Nanobody mutations against a bacterial DUF4258 domain-containing protein

The binder covers a largely helical surface of a bacterial DUF4258 domain-containing protein, where hydrophobic and aromatic side chains lie beside polar and acidic ones. It is a nanobody of 121 residues. None of these designs has been made or assayed, so all structures and outcomes are computed.

Target sequence: MPILSLKSARSKIREILQGGHSTVFPTVHCKERMIERNVQMDDLLHLLFWGTVEHGQELDDKAQNIFRVTGGDIEGEPLIVVVQIVIEDNRLNCISVF

Starting binder: DVQLQESGGGSVQAGGSLTLSCTASGLDARFYRMGWYRQAPGKERELIATIYWNGMIMYKDSVQGRFIITRDNTGDNTKSTVTLQMNRLKPEDTAVYYCNTRNWRTGVSTWGQGTRVTVSS

The two are predicted to dock like this:
């Protein structure tokens, strides 16, 4: 499984979002956090498309292609998502929002 | 500019079925969720079903299991048709049903003119 640079991750996220199959999967934890923050799926997609990609904070995040995407929701309010890029499945696993 | 063409609706007895259709054009279907809202007299408009380009679906609890939303995009993604199959209709489903599109990149929404559904006992 290739390890993505920040630039490649930014590009890959947009590519996946433009795909024709189920591509974005919030975890149970992410869904709970979205409810707590009043974050809707549209806000999550908006952030993933426009946001700035940073390395994840855990030691093994790089090997798993886990990144932080920082930006805003559709209304411009600050939002961060922790996302795993699963290249072989053309999928984004959304782990949590802040 | 997104343009919506709604069809379907009408009157049916309780227990019956109706199919609503909405075709969106003037868009790139990959960036739009589509869905249905309804508004009964004296009530607030409520979201009842949504479907994203990637097949993700959400239903309001009161229609879960009775209503089925499907979506078909043209191969070039310039048109998207959403169908709402409404089964086991009840008098409380009587409302004006509105097709809605929302661009998840920009937040811009487009609304249909509304389609009346009447369910008689």
């Amino acid at each position: 499984m290739p390890i993505l640079s920040l630039k490649s991750a930014r590009s890959k996220i947009r590519e996946i979002l433009q795909g024709g199959h189920s591509t974005v999967f919030p975890t149970v934890h992410c869904k709970e956090r979205m409810i707590e923050r009043n974050v809707q799926m549209d806000d999550l997609l908006h952030l993933l498309f426009w946001g700035t990609v940073e390395h994840g904070q855990e030691l093994d995040d790089k090997a798993q292609n886990i990144f932080r995407v920082t930006g805003g929701d559709i209304e411009g309010e600050p939002l961060i998502v922790v996302v795993q890029i699963v290249i072989e499945d053309n999928r984004l696993n959304c782990i949590s929002v802040f | 500019d997104v343009q919506l063409q709604e069809s379907g609706g009408g009157s049916v007895q309780a227990g019956g079925s109706l199919t609503l259709s909405c075709t969106a054009s003037g868009l790139d279907a990959r960036f739009y969720r589509m869905g249905w809202y309804r508004q009964a007299p004296g009530k607030e408009r409520e979201l009842i079903a949504t479907i994203y380009w990637n097949g993700m679906i959400m239903y309001k609890d009161s229609v879960q299991g009775r209503f089925i939303i499907t979506r078909d995009n043209t191969g070039d993604n310039t048109k998207s048709t959403v169908t709402l199959q409404m089964n086991r209709l009840k008098p409380e489903d009587t409302a004006v049903y509105y097709c809605n599109t929302r661009n998840w990149r920009t937040g811009v929404s487009t609304w249909g003119q509304g389609t009346r559904v009447t369910v008689s006992s």

Numbering runs sequentially along each chain and follows no antibody scheme. At the start, binder Arg33, Tyr52 and Arg102 converge on target Asp42, while binder Trp53 and Trp104 lie against target Leu17 and Leu45. Each step mutates the baseline, meaning the best design so far.

Step 1. With F31R, R33K and R105N, the binder is predicted to bind the target far less tightly. In the baseline's CDR1, Phe31 rests on target Gln18 and Arg33 forms a salt bridge with target Asp42. In CDR3, Arg105 lies against target Phe49 and hydrogen-bonds through its backbone to His46 and Trp50. The variant cannot be placed reliably, so its contacts are unknown and no single mutation can be blamed. The baseline stays.

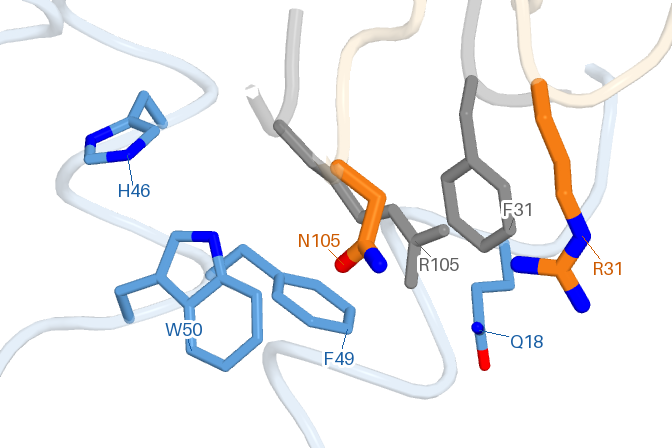
R105N and F31R near target Gln18, His46, Phe49 and Trp50, with old side chains in gray, new ones in orange and target residues in blue. The close-ups each come from a single predicted structure, whose polar contacts are dashed; some don't hold up in repeat predictions, and the text doesn't count them.

Step 2. The binder carrying F31Y, W53Y and W104F underperforms the baseline by a wide margin in predicted binding. All three positions stay aromatic, but their size or polarity changes. Originally Phe31 meets target Gln18, Trp53 in CDR2 covers target Leu17 and Leu45 and bonds to the Gly19 backbone, and Trp104 in CDR3 contacts target Leu17, Asp42, Leu45 and Phe49. No dependable pose emerges to separate the effects, and the set is dropped.

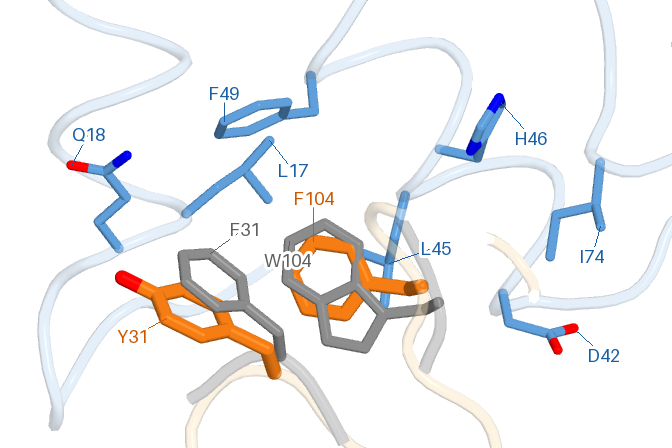
W104F and F31Y with target Leu17, Gln18, Asp42, Leu45 and Phe49.

Step 3. In the G107P variant, the binder's modelled hold on the target is much weaker. Gly107 in CDR3 only grazes target Ile74, and the variant's placement is uncertain. So light a contact hardly explains the loss, although the loop may depend on glycine's flexibility or small size. Gly107 stays.

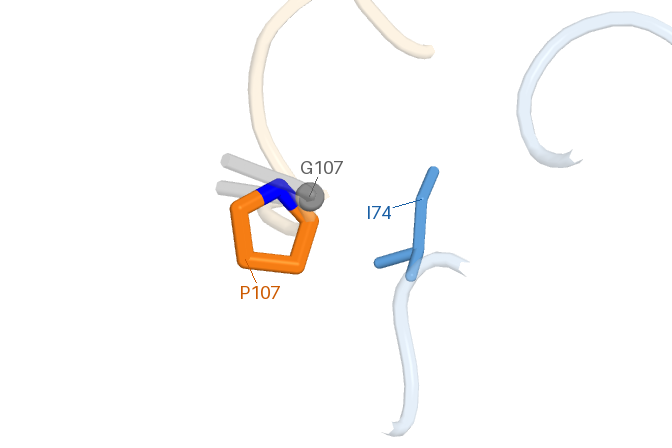
G107P beside target Ile74.

Step 4. The binder with R30I, F31L and G107L is expected to bind far less avidly than the baseline. Before mutation, Arg30 brushes target Gln18, Phe31 sits against it, and Gly107 skims target Ile74. Aliphatic side chains replace a charge, a ring and a flexible backbone position all at once. Without a trustworthy pose the cause remains open, and none is kept.

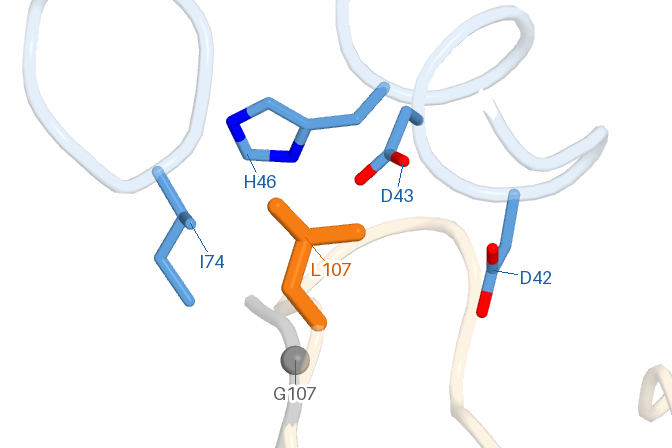
G107L with target Asp42, Asp43, His46 and Ile74.

Step 5. My read on N54R is a probable loss in predicted affinity. Asn54 in CDR2 lies against target His21, and a long, charged arginine may fit that spot less well than a compact amide. The variant's position is too uncertain to confirm this. Asn54 stays.

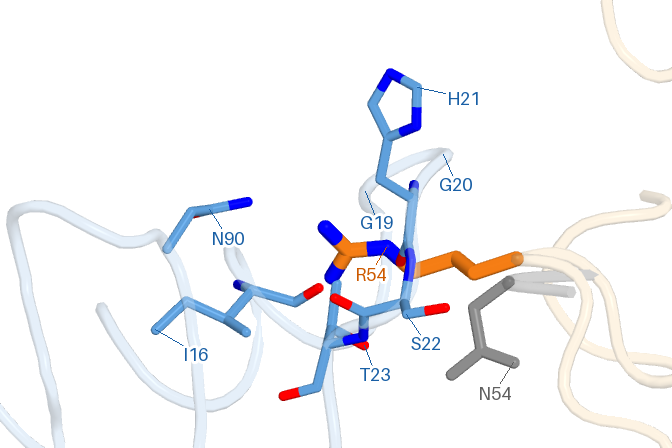
N54R, laid onto the earlier design's pose, near target Gly19, Gly20, His21 and Ser22.

Step 6. With Y52R, the binder appears in the computation to bind much less tightly. Tyr52 in CDR2 nestles against target Met41, Asp42 and Leu45 and hydrogen-bonds to Asp42. Arginine could in principle pair with that aspartate, yet no convincing complex results. A positive charge seems a poor substitute for the ring and hydroxyl, and the baseline stands.

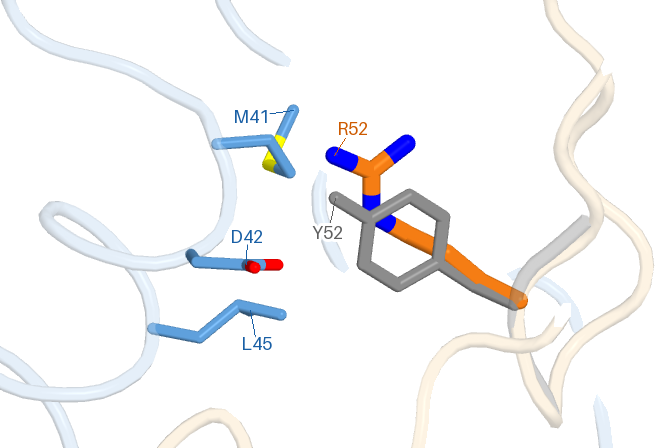
Y52R, laid onto the earlier design's pose, with target Met41, Asp42 and Leu45.

Step 7. The binder carrying Y52L falls far short of the baseline in predicted binding. Leucine is hydrophobic, like target Met41 and Leu45, but cannot supply tyrosine's hydrogen bond to Asp42. The pose is again unresolved, so I can only infer that hydrophobicity alone is insufficient here. Tyr52 stays.

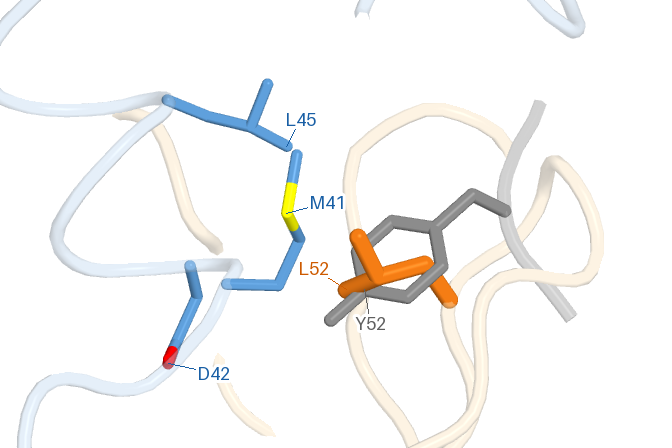
Y52L with target Met41, Asp42 and Leu45.

Step 8. In the R105S variant, the computed hold on the target is weaker. Ser105 keeps the backbone hydrogen bonds to target His46 and Trp50 and adds a side-chain bond to Trp50, but gives up arginine's contact with target Phe49. Packing a long side chain against that ring appears to be worth more than the new bond. Arg105 stays.

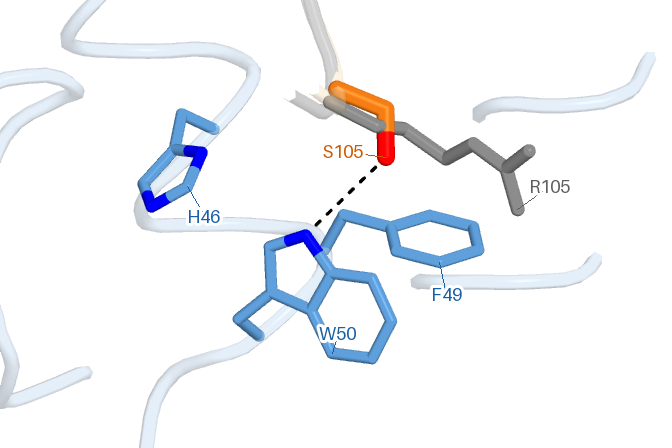
R105S with target His46, Phe49 and Trp50.

Step 9. The binder with W53N is predicted to bind more avidly than the baseline. The tryptophan's contacts with target Leu17 and Leu45 and its bond to the Gly19 backbone disappear, and Asn53 only skims target Gly19 and Gly20. Elsewhere, binder Arg30 gains a hydrogen bond to target Gln18. The local contacts do not explain the gain, though a bulky ring may hinder the seating of nearby loops. W53N enters the baseline.

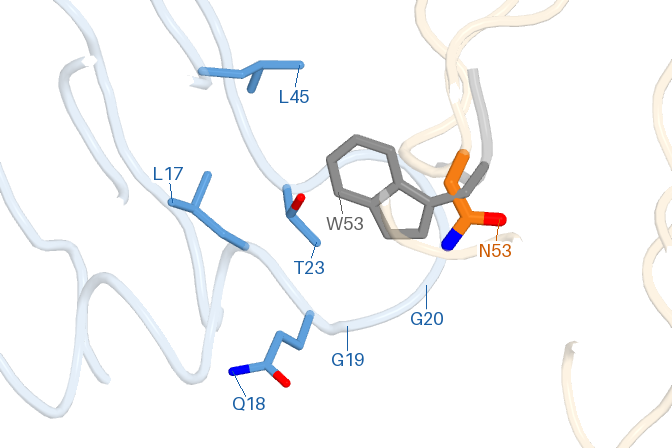
W53N with target Leu17, Gln18, Gly19, Gly20 and Leu45.

Step 10. My read on Y32F, M58Q and N103F together is a large gain in predicted affinity. None of the original residues has a steady target contact. Now Gln58 in CDR2 hydrogen-bonds to the backbone of target Val39 and Met41 and rests on Gln40, Phe32 in CDR1 grazes target His21, and Phe103 in CDR3 still has no lasting contact. The pose shifts, and binder Arg33 gains a bond to target Gln40 and packing against Asp42. Binder Phe31 moves from target Gln18 and Phe49 to Gly20, and Arg30 loses its bond to Gln18. Glutamine's amide suits exposed backbone better than methionine does, making it a plausible contributor, but its effect is not isolated. All three mutations are carried forward.

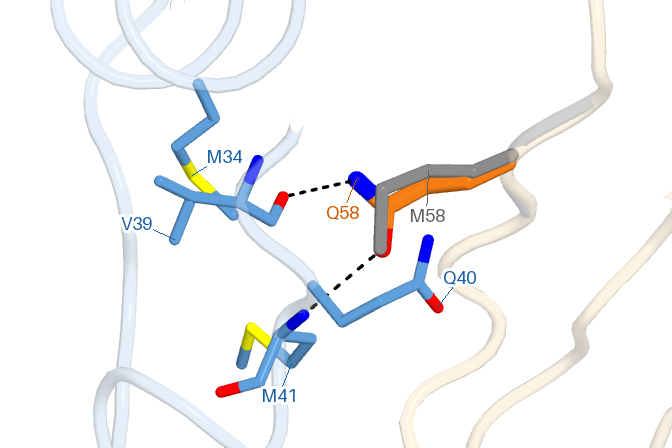
M58Q, with the old binder laid onto the new pose, near target Met34, Val39, Gln40 and Met41.

Step 11. With R30P, the binder is modelled as binding far less tightly. Arg30 only brushes target Gly20 and His21, whereas Pro30 makes a backbone-to-backbone hydrogen bond with His21. However, target Gln40 loses its bond from binder Arg33 and its packing with binder Thr50. Proline's rigidity may disturb the way CDR1 presents Arg33. Arg30 stays.

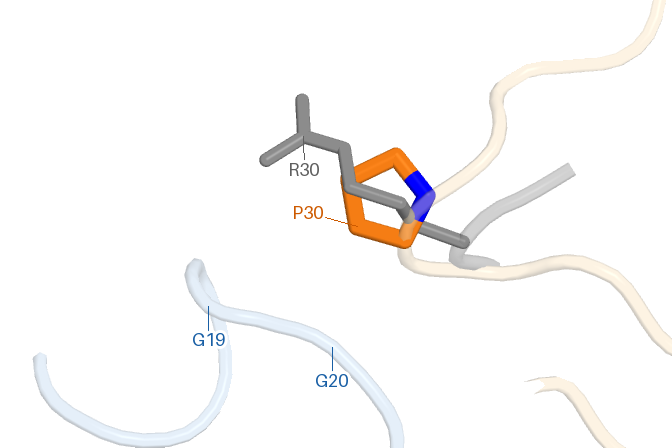
R30P beside target Gly19 and Gly20.

Step 12. The binder carrying W104F outperforms the baseline in predicted binding. Like tryptophan, Phe104 contacts target Leu17, Asp42, Leu45 and Phe49 and bonds through its backbone to His46. Binder Phe31 regains target Gln18 and adds a backbone bond to His21, and binder Asn54 bonds to the target Val24 backbone, while Thr50 loses its packing against target Gln40. The smaller ring may let the other loops settle closer. The loss in step 2 therefore probably reflects the accompanying mutations or the earlier background. W104F joins the baseline.

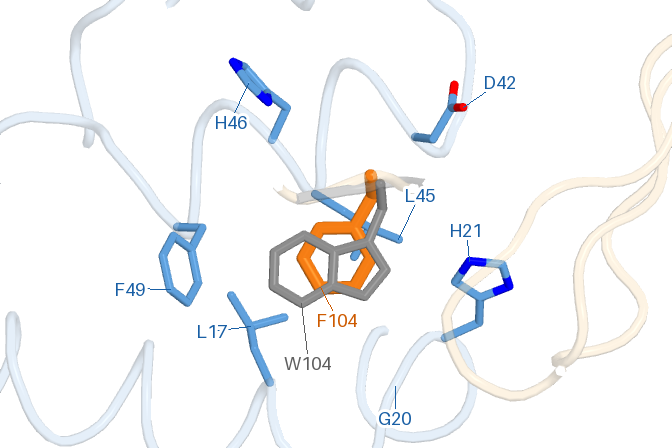
W104F with target Leu17, Asp42, Leu45, His46 and Phe49.

Step 13. In the variant with R33K, N53Y and G107L, the predicted hold is much weaker. Lys33 keeps the salt bridge to target Asp42 but lacks arginine's bond to Gln40. Tyr53 meets target His21 as asparagine does, and Leu107 presses on target His46 and Ile74, which glycine only skims. Binder Tyr52 gains contact with target Leu45, but both it and Thr50 lose bonds to target Gln40, and binder Arg102 loses its salt bridge to target Asp43. The eroded polar network probably outweighs the added packing, though the blame cannot be divided. The set is dropped.

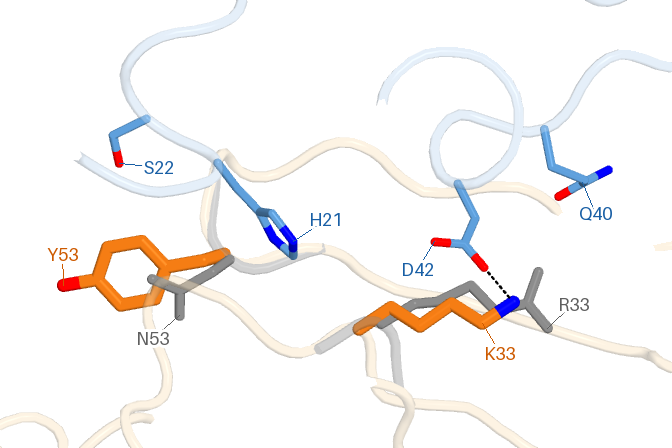
R33K and N53Y with target His21, Ser22, Gln40 and Asp42.

Step 14. The binder with F31G, F32L and Y52F is expected to bind far less avidly than the baseline. F31G removes the ring lying on target Gln18 and Gly20, and F32L alters a residue at the edge of target His21. Y52F removes the hydroxyl from a tyrosine that bonds to target Gln40, Asp42 and the backbone of Met41 and Asp42. That loss could be costly, but it is not isolated and the variant has no reliable placement. The baseline stays.

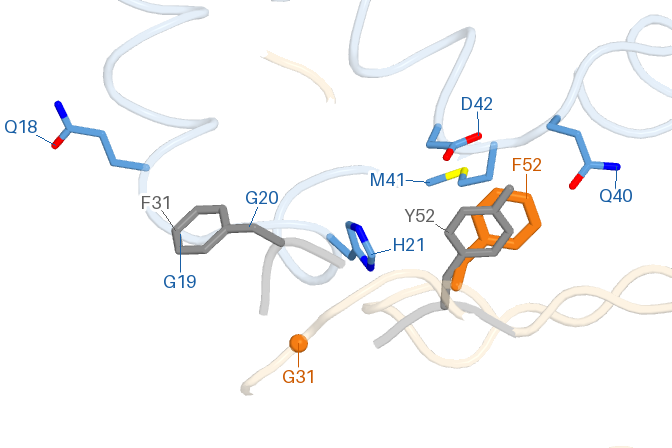
Y52F and F31G, laid onto the earlier design's pose, with target Gln18, Gly20, His21, Gln40, Met41 and Asp42.

Step 15. My read on Y52E is a large loss in computed affinity. Glu52 still touches target Met41 and bonds to the Met41 and Asp42 backbone, and it adds a bond to target His21. It also puts a negative charge close to Asp42, whose salt bridge with binder Arg33 disappears. Binder Gln58 gains a bond to target Gln40, but framework Leu47 loses contact with that residue, and binder Asn53 loses its backbone bond to His21. Charge repulsion probably compounds the loss of the ring. Tyr52 stays.

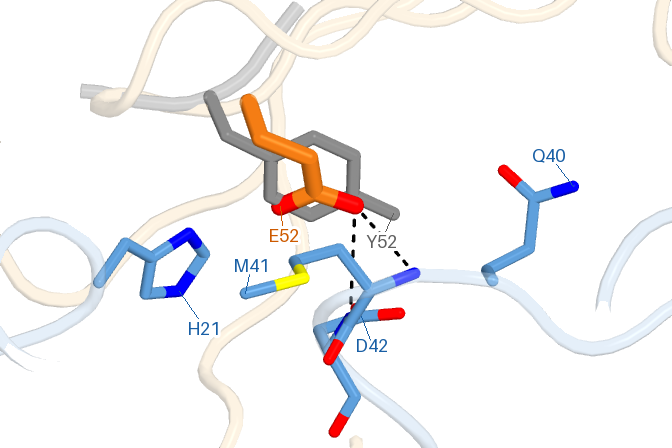
Y52E with target His21, Gln40, Met41 and Asp42.

Step 16. With F31R, R102L and R105Y, the binder is predicted to bind far less tightly. Arg102 in CDR3 forms salt bridges with target Asp42, Asp43 and Glu75, which leucine cannot do, and leans on Ile74. The other mutations replace the side chains of Phe31, against target Gln18 and Gly20, and Arg105, against target Phe49. Losing the charge at 102 is a reasonable suspect, but the changes come together and yield no credible pose. None is kept.

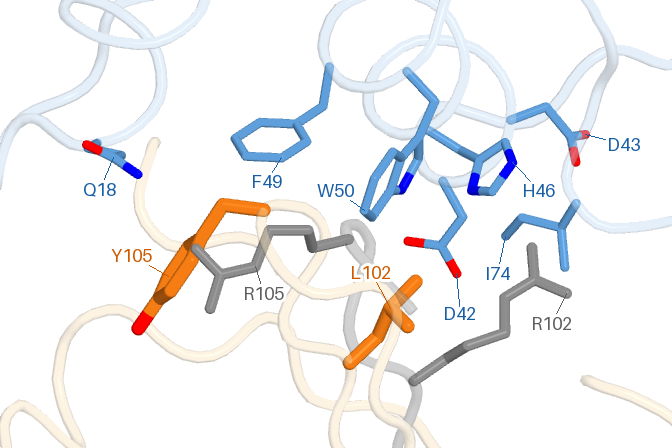
R105Y and R102L with target Asp42, Asp43, His46, Phe49, Trp50 and Ile74.

The best design is the one from step 12. It carries Y32F, W53N, M58Q, N103F and W104F, is predicted to bind far better than the start, and has a confidently modelled interface.

Final binder: DVQLQESGGGSVQAGGSLTLSCTASGLDARFFRMGWYRQAPGKERELIATIYNNGMIQYKDSVQGRFIITRDNTGDNTKSTVTLQMNRLKPEDTAVYYCNTRFFRTGVSTWGQGTRVTVSS

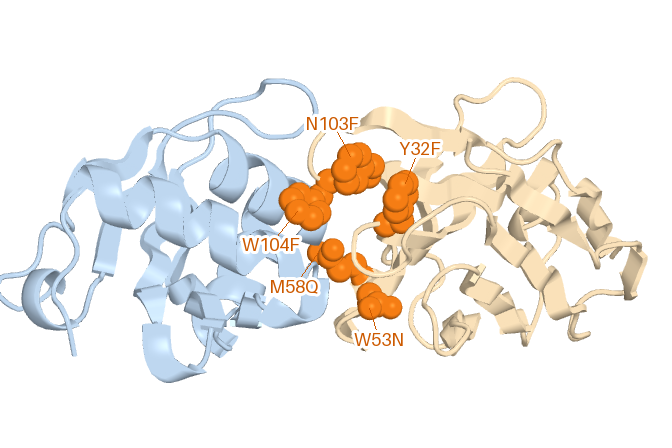
The whole final complex, with the target in pale blue, the binder in pale orange and side chains that differ from the start as orange spheres.

The predictions favor a polar network around target Gln40 and Asp42. Binder Tyr52 sits at its center with both a ring and a hydroxyl, Arg33 links the two target residues, and Arg102 meets the acidic cluster of Asp42, Asp43 and Glu75. Binder Leu47, Thr50 and Gln58 also engage Gln40, with the Gln58 amide reaching the neighboring backbone, though its benefit is seen only together with Phe32 and Phe103.

Around that network, the models favor phenylalanine over tryptophan at binder position 104, against target Leu17, Leu45 and Phe49, and the long Arg105 against Phe49. Compact asparagines at 53 and 54 suit the region around target His21. Binder Phe31 covers target Gln18 and Gly20, and Met56, never varied, covers target Lys31, Met34 and Met41.

The predictions argue against replacing Tyr52 with a charged or aliphatic residue, and against proline at binder positions 30 or 107, tryptophan at 53, arginine at 54 and serine at 105. They also caution against adding a hydrogen bond or hydrophobic contact at the expense of the network around target Gln40 and Asp42.